Side-chain substitutions in a minibinder against holo-[acyl-carrier-protein] synthase

The target was holo-[acyl-carrier-protein] synthase from Enterobacterales.

Target sequence: MSIIGIGTDIIEIDRIRKIFFQFGNKLAQKILSEKEWEKYIISLNKINFIAKKFAAKEAAVKALGTGINNGINFHQIEIYHDSLGKPNFCFLGNALKIFKEKRCKFAHISITDQKSYAYAIVILES

Starting binder sequence: GGVSYQNVKEADFDKWINAQMKVLPSKEMQETFLELFEELRKTEYSPKVAKFVDKLIEATKKLAAQ

Predicted structure:
Amino acid sequence: MSIIGIGTDIIEIDRIRKIFFQFGNKLAQKILSEKEWEKYIISLNKINFIAKKFAAKEAAVKALGTGINNGINFHQIEIYHDSLGKPNFCFLGNALKIFKEKRCKFAHISITDQKSYAYAIVILES
Amino acid sequence: GGVSYQNVKEADFDKWINAQMKVLPSKEMQETFLELFEELRKTEYSPKVAKFVDKLIEATKKLAAQ
Repeated sequence: MSIIGIGTDIIEIDRIRKIFFQFGNKLAQKILSEKEWEKYIISLNKINFIAKKFAAKEAAVKALGTGINNGINFHQIEIYHDSLGKPNFCFLGNALKIFKEKRCKFAHISITDQKSYAYAIVILES
Repeated sequence: GGVSYQNVKEADFDKWINAQMKVLPSKEMQETFLELFEELRKTEYSPKVAKFVDKLIEATKKLAAQ
């Protein structure tokens, strides 16, 4: 049993706000899965929603150690909350392929935001 | 900004943790990541992951106390 990878990410909420004001929903369309999009559309705080998802997906890519340009995109790293309200990943497509190739069995995630930043940590375990 | 490592051995824990502490310069960041790590610790893990998360919490508390 081992730690396959660890990733953290910190995202400035003001950067996301500027992108949202300039480009509307285009960033969300680029990074959110279909299920995440359904929640985003009805969200009362779209900027923080995007910032948290972006931080979590960046941390996950860092933990996998492959970078985005190796056939993983952020649509493939879906975040959901289980019945206890804990965040979890559903890896799809090539992200799932790489998760399995790295022999990961568990993905542990914590996400939060404050006034200025969204934060995430991801630990991948075999 | 953030930090990542691959194939983390126990001997590498302090190296990773020290790198993570360098990206937490403000009290807001330190307190927020402490909350993240403590929430993460509530899940039951293998002994190796539990040891890593405990060391991470300890280092973050020490940094925040400075």

Nothing here was measured experimentally; the structures and the effects on binding are all computational predictions.

1. T43Y replaced a loop threonine of the binder that only grazed Lys86 of the target. One would expect this variant to bind about as tightly as the starting design, which served as the baseline. The tyrosine rested more fully against that lysine, and binder Glu28 gained a hydrogen bond to target Ser116. Contact with a flexible lysine may have been worth little, and the substitution was not kept.

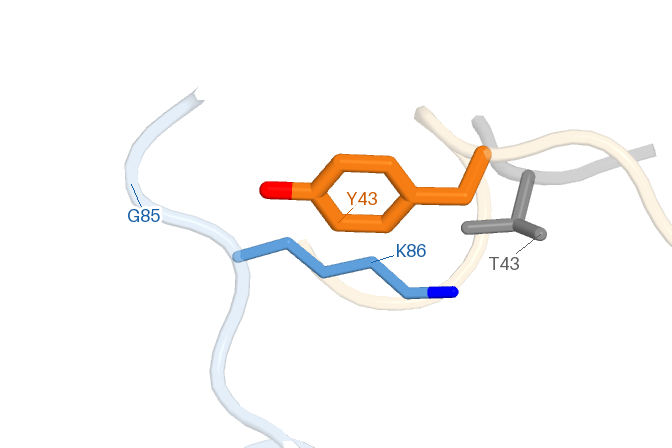
T43Y beside target Gly85 and Lys86, with the old side chain in gray, the new one in orange and the target's residues in blue. These views use one predicted model apiece and draw its polar contacts as dashes; only those that persist from model to model count as bonds in the text.

2. V3F enlarged a residue in the binder's strand, where valine had hydrogen-bonded through its backbone to target Thr8. The variant was predicted to bind much like the baseline. Phenylalanine preserved that bonding, probably because it required only the main chain. Elsewhere, binder Met29 traded target Tyr117 for Ile10, and binder Trp16 lost contact with target Thr8. Valine was retained.

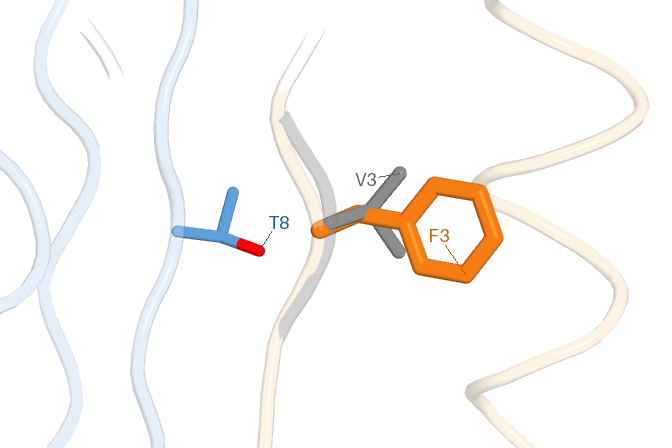
V3F shown with target Thr8.

3. M29Q put a polar amide in the binder's second helix, where methionine had lain against target Tyr117 and Tyr119. In the predictions, the variant performed on par with the baseline. Glutamine kept the contact with target Tyr119 and gave up Tyr117, which suggested that this position gained little from reaching the latter ring. Methionine stayed.

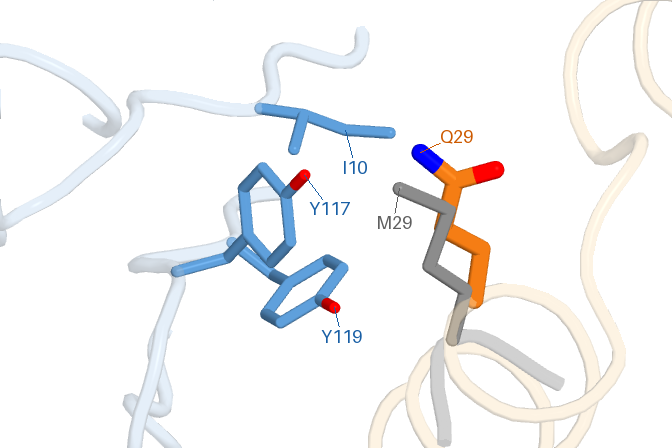
M29Q with target Ile10, Tyr117 and Tyr119.

4. Y5M changed a tyrosine in the binder's strand that had paired, backbone to backbone, with target Ile6. As modeled, the substitution appeared to enhance binding, and the variant became the baseline. Methionine made the same backbone pairing, so the contacts did not explain the gain. A slimmer, flexible side chain may simply have been easier to accommodate beside the paired strands.

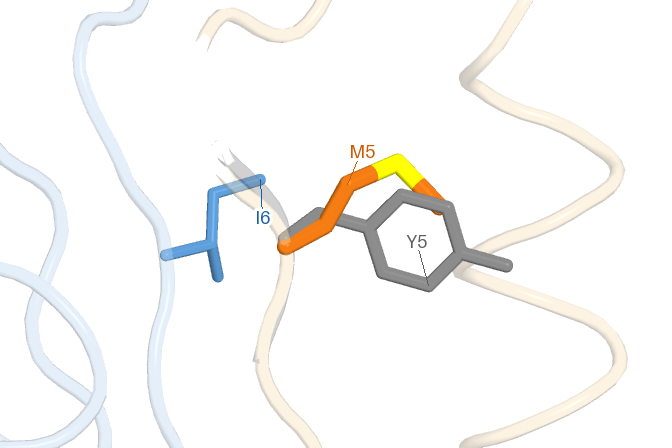
Y5M next to target Ile6.

5. T43S removed a methyl group from the binder's loop threonine, which in the new baseline leaned on target Lys86. One would expect the variant to hold the target about as tightly as the baseline did. Serine formed a hydrogen bond to the lysine in place of the packing contact. With tyrosine and serine each faring like threonine, the position seemed insensitive to side-chain size, and threonine was left in place.

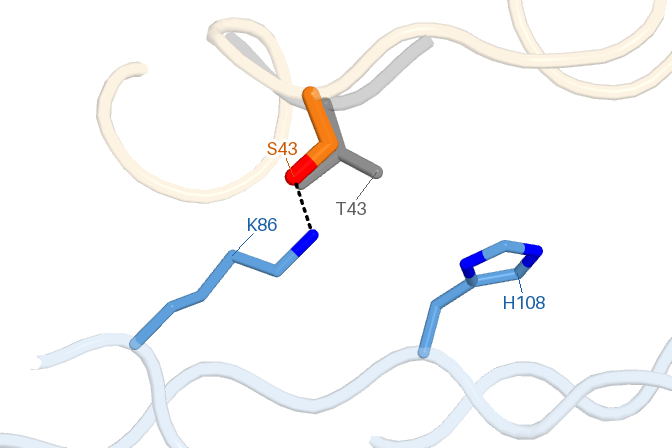
T43S near target Lys86 and His108.

6. W16F reduced the aromatic side chain at a position in the binder's first helix, where tryptophan had covered target Ile6 and Thr8. The prediction for this variant was tighter binding, and it was carried forward as the baseline. Phenylalanine retained only the contact with target Ile6, while binder Lys48 gained a hydrogen bond to the backbone of target Met1 and settled against target Ile3. The smaller ring may have let the helices sit more favorably on the target, although the value of those distant contacts was uncertain.

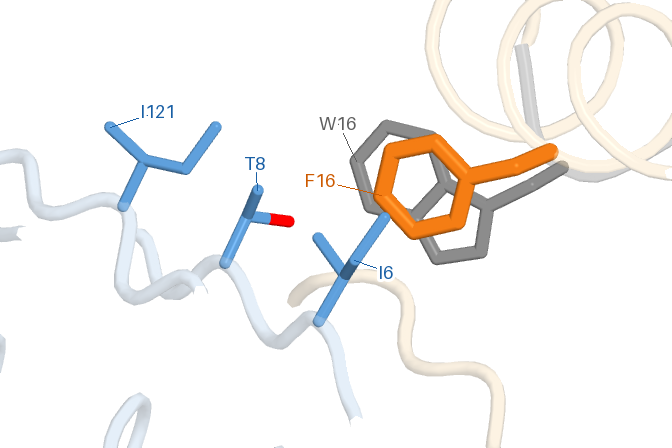
W16F among target Ile6, Thr8 and Ile121.

7. Y45L exchanged a binder loop tyrosine, which had rested on target His108, for leucine. The variant was computed to perform better against the target than the baseline, and took its place. Leucine still met the histidine, and binder Phe33 gained contact with target Thr8. Neither a ring nor a hydroxyl appeared necessary here, and a compact hydrophobic group plausibly fitted the histidine more comfortably.

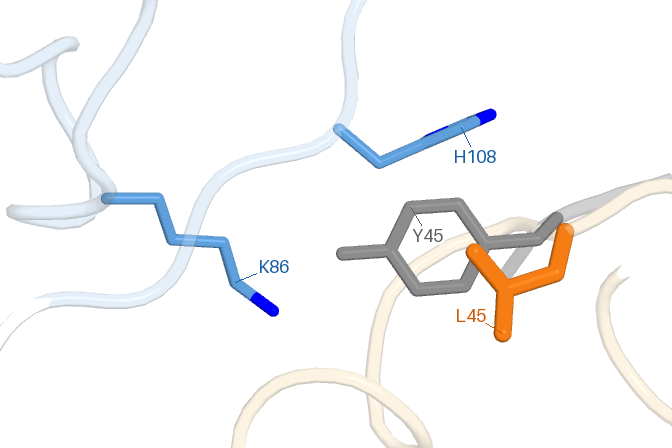
Y45L with target Lys86 and His108.

8. L36M altered a central residue of the binder's second helix. Leucine had made a backbone hydrogen bond to target Ser110 and nestled among target Ser110, Ile111, Thr112, Tyr119, Ala120 and Ile121. In the model, the substitution appeared to leave binding essentially unaffected. Methionine kept all of this except the contact with target Ile111, and binder Thr32 gained a hydrogen bond to target Gln114. The patch seemed to accept either of these similarly sized nonpolar side chains, and leucine remained.

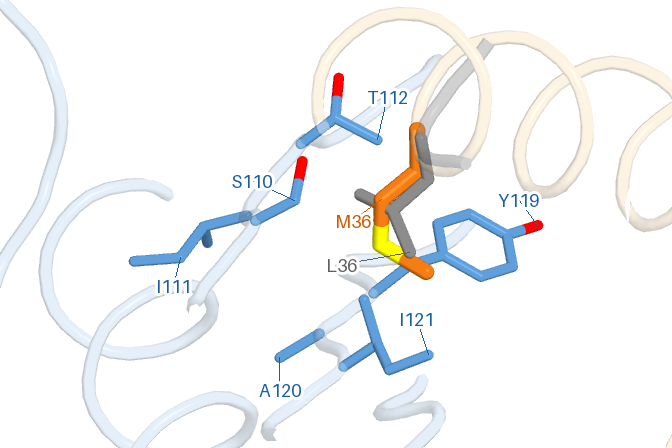
L36M against target Ser110, Ile111, Thr112, Tyr119, Ala120 and Ile121.

9. T32G removed a side chain from the binder's second helix that had pressed against target Gln114 and Tyr119. One would expect this variant to bind more tightly than the baseline, and the substitution was adopted. Glycine only skimmed target Thr112, Gln114 and Tyr119, but binder Glu28, a helical turn away, now lay against target Ser116 and hydrogen-bonded to it and to the backbone of target Lys115. Glycine usually destabilizes a helix, so the likely compensation was room for the helix to approach this target loop.

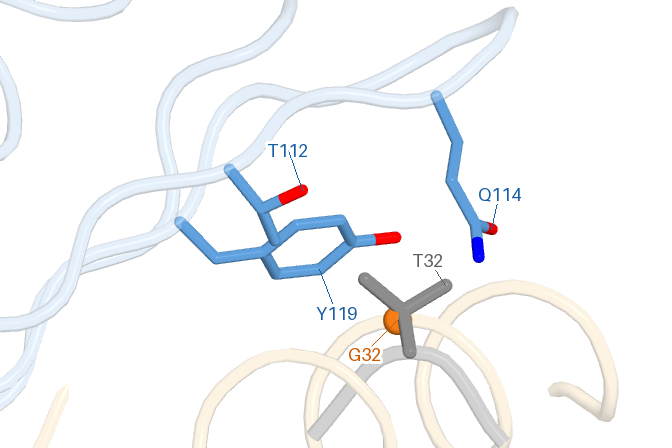
T32G facing target Thr112, Gln114 and Tyr119.

10. Q6T shortened a glutamine in the binder's strand that had hydrogen-bonded to the backbone of target Lys62 and Ala63 and touched target Gly65. The variant was predicted to bind much as the baseline did. Threonine lost those bonds and made only glancing contact with target Ile4, Gly5 and the stretch from Lys62 to Gly65. Its preference for strands may have offset the loss, or the bonds may have offered little advantage over bonds to water. Glutamine was kept.

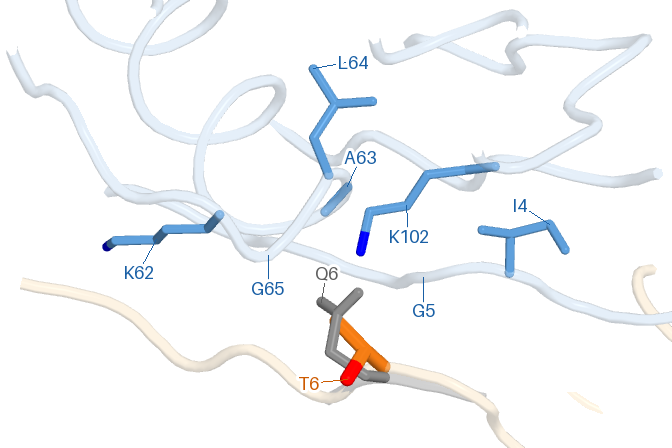
Q6T with target Ile4, Gly5, Lys62 through Gly65, and Lys102.

11. K48L removed a charge from the binder's third helix, where lysine had bonded to the backbone of target Met1 and lain along target Ile3. Its computed performance was level with that of the baseline. Leucine kept the nonpolar contact without the hydrogen bond, which suggested that this bond was not the main source of the predicted gain from W16F. The baseline stood.

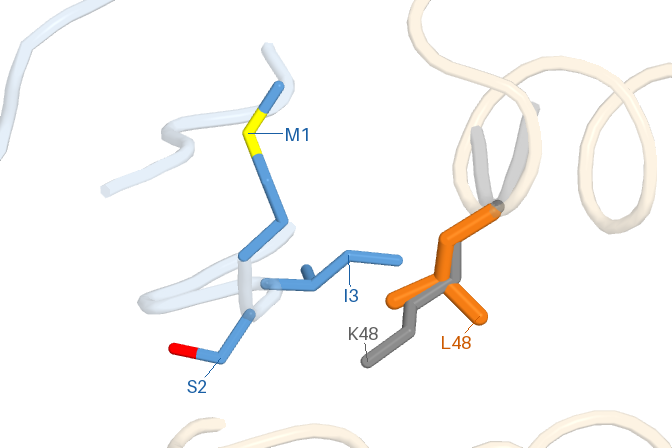
K48L beside target Met1, Ser2 and Ile3.

12. M5Y returned tyrosine to the binder's strand, where methionine had paired through its backbone with target Ile6. When modeled, the reversal appeared to impair binding, and methionine was retained. The backbone pairing persisted, so the contacts again offered no explanation. The preference for methionine had nevertheless held both before and after the substitutions at binder positions 16, 32 and 45.

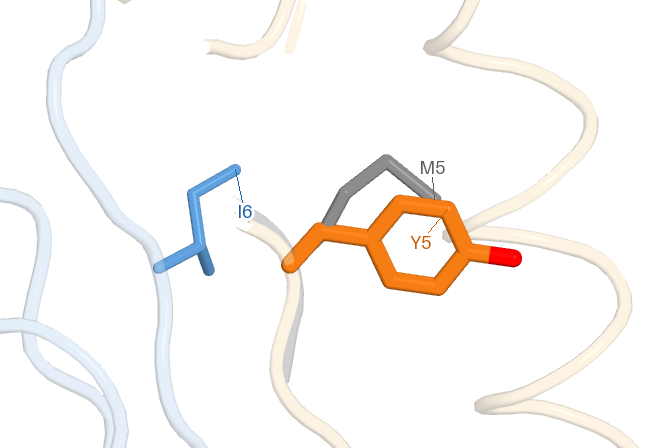
M5Y next to target Ile6.

13. E58K reversed a charge in the binder's third helix, at a glutamate with no lasting contact with the target. One would expect about the same affinity from this variant as from the baseline. Lysine found no steady partner either, and the position was probably too far from the interface for its charge to matter. The substitution was set aside.

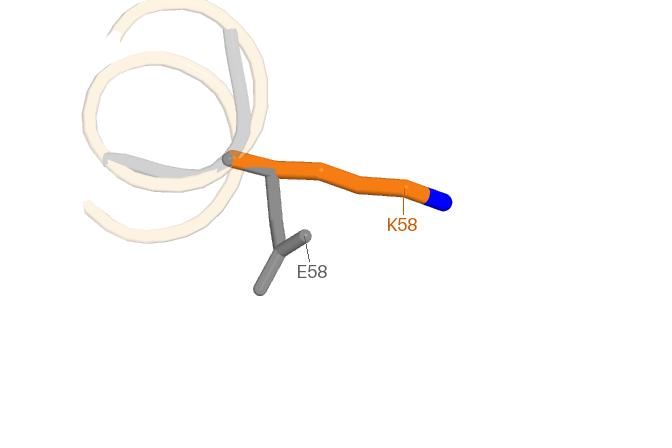
E58K on the binder, with no target residue near enough to be drawn.

14. E35H replaced a glutamate in the binder's second helix that had both touched and hydrogen-bonded to target Thr112. Here the prediction was for binding similar to the baseline's. Histidine stayed against the threonine but lost the hydrogen bond, and binder Glu28 lost its bond to the backbone of target Lys115. These polar links seemed dispensable, perhaps because water could replace them. Glutamate remained.

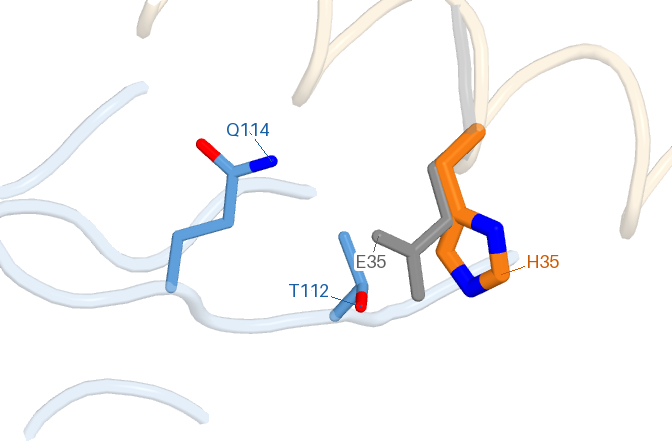
E35H with target Thr112 and Gln114.

15. E31F placed an aromatic ring in the binder's second helix, where glutamate had only brushed target Gln114. The variant performed comparably to the baseline in the predictions. Phenylalanine engaged that glutamine just as faintly, while binder Phe33 lost its packing with target Thr8 and binder Glu35 its packing with target Thr112. The ring apparently found no surface to bury itself against, and it was not carried forward.

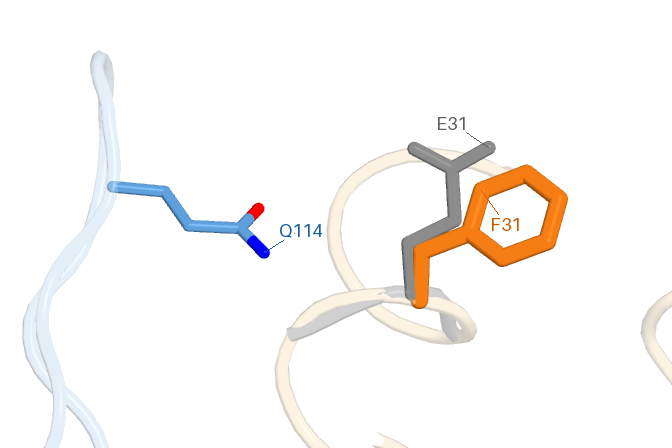
E31F near target Gln114.

16. E35D shortened by one methylene the binder glutamate that had rested on target Thr112 and hydrogen-bonded to it. The modeled substitution appeared to leave binding about where it was. Aspartate lost both interactions and made only faint contact with target Gln114. Like histidine before it, this implied that the bond to the threonine contributed little, and the baseline was unchanged.

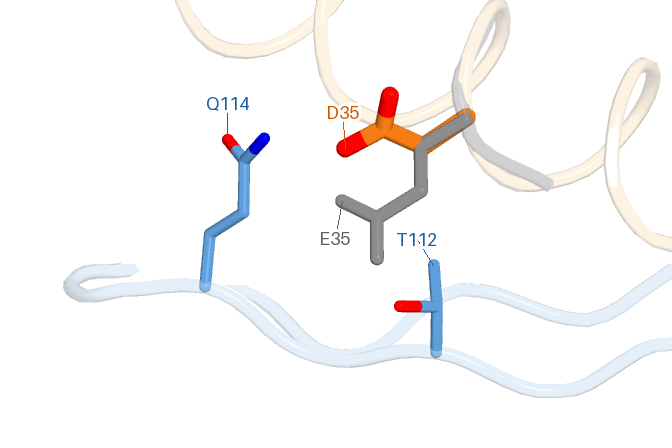
E35D with target Thr112 and Gln114.

The best design of the series combined Y5M, W16F, T32G and Y45L. It was predicted to bind far better than the starting design, and its interface was modeled with confidence.

Final binder sequence: GGVSMQNVKEADFDKFINAQMKVLPSKEMQEGFLELFEELRKTELSPKVAKFVDKLIEATKKLAAQ

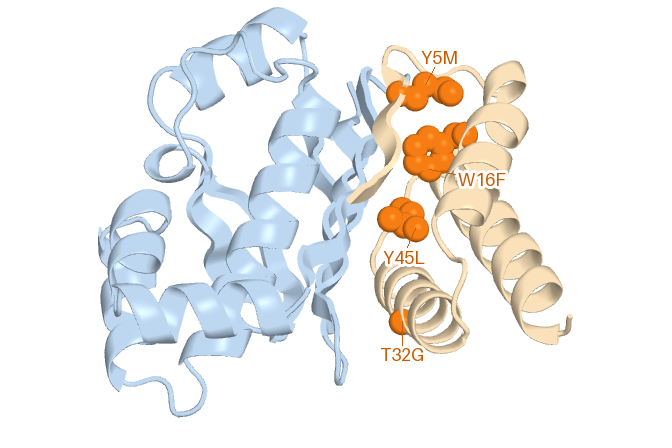
The whole final complex, with the target in pale blue, the binder in pale orange and the side chains that differ from the start as orange spheres.

The predictions favored a binder that paired its backbone with the target's N-terminal strand and covered the adjoining sheet with nonpolar side chains. Binder Gly1, Val3, Met5, Asn7 and Val8 supplied the pairing, running from target Ile10 back to Ile3. Binder Phe13, Phe16, Phe33, Phe37, Val49 and Phe52 covered a surface rich in isoleucine, including target Ile3, Ile6, Ile10, Ile121 and Ile123, while binder Leu36 and Leu40 lay over the strand around target Ser110. Most of these positions were never varied, so their importance was inferred from the modeled contacts.

Where binder side chains were compared, the predictions favored methionine over tyrosine at position 5, phenylalanine over tryptophan at 16, leucine over tyrosine at 45, and glycine over threonine at 32, beside the target loop from Gln114 to Ser116. Position 36 accepted leucine or methionine. The choices to avoid were the bulkier residues at binder positions 5, 16, 32 and 45. Adding rings at positions 3, 31 and 43 brought no predicted benefit, and the side-chain hydrogen bonds from positions 6, 35 and 48 could each be given up at little predicted cost.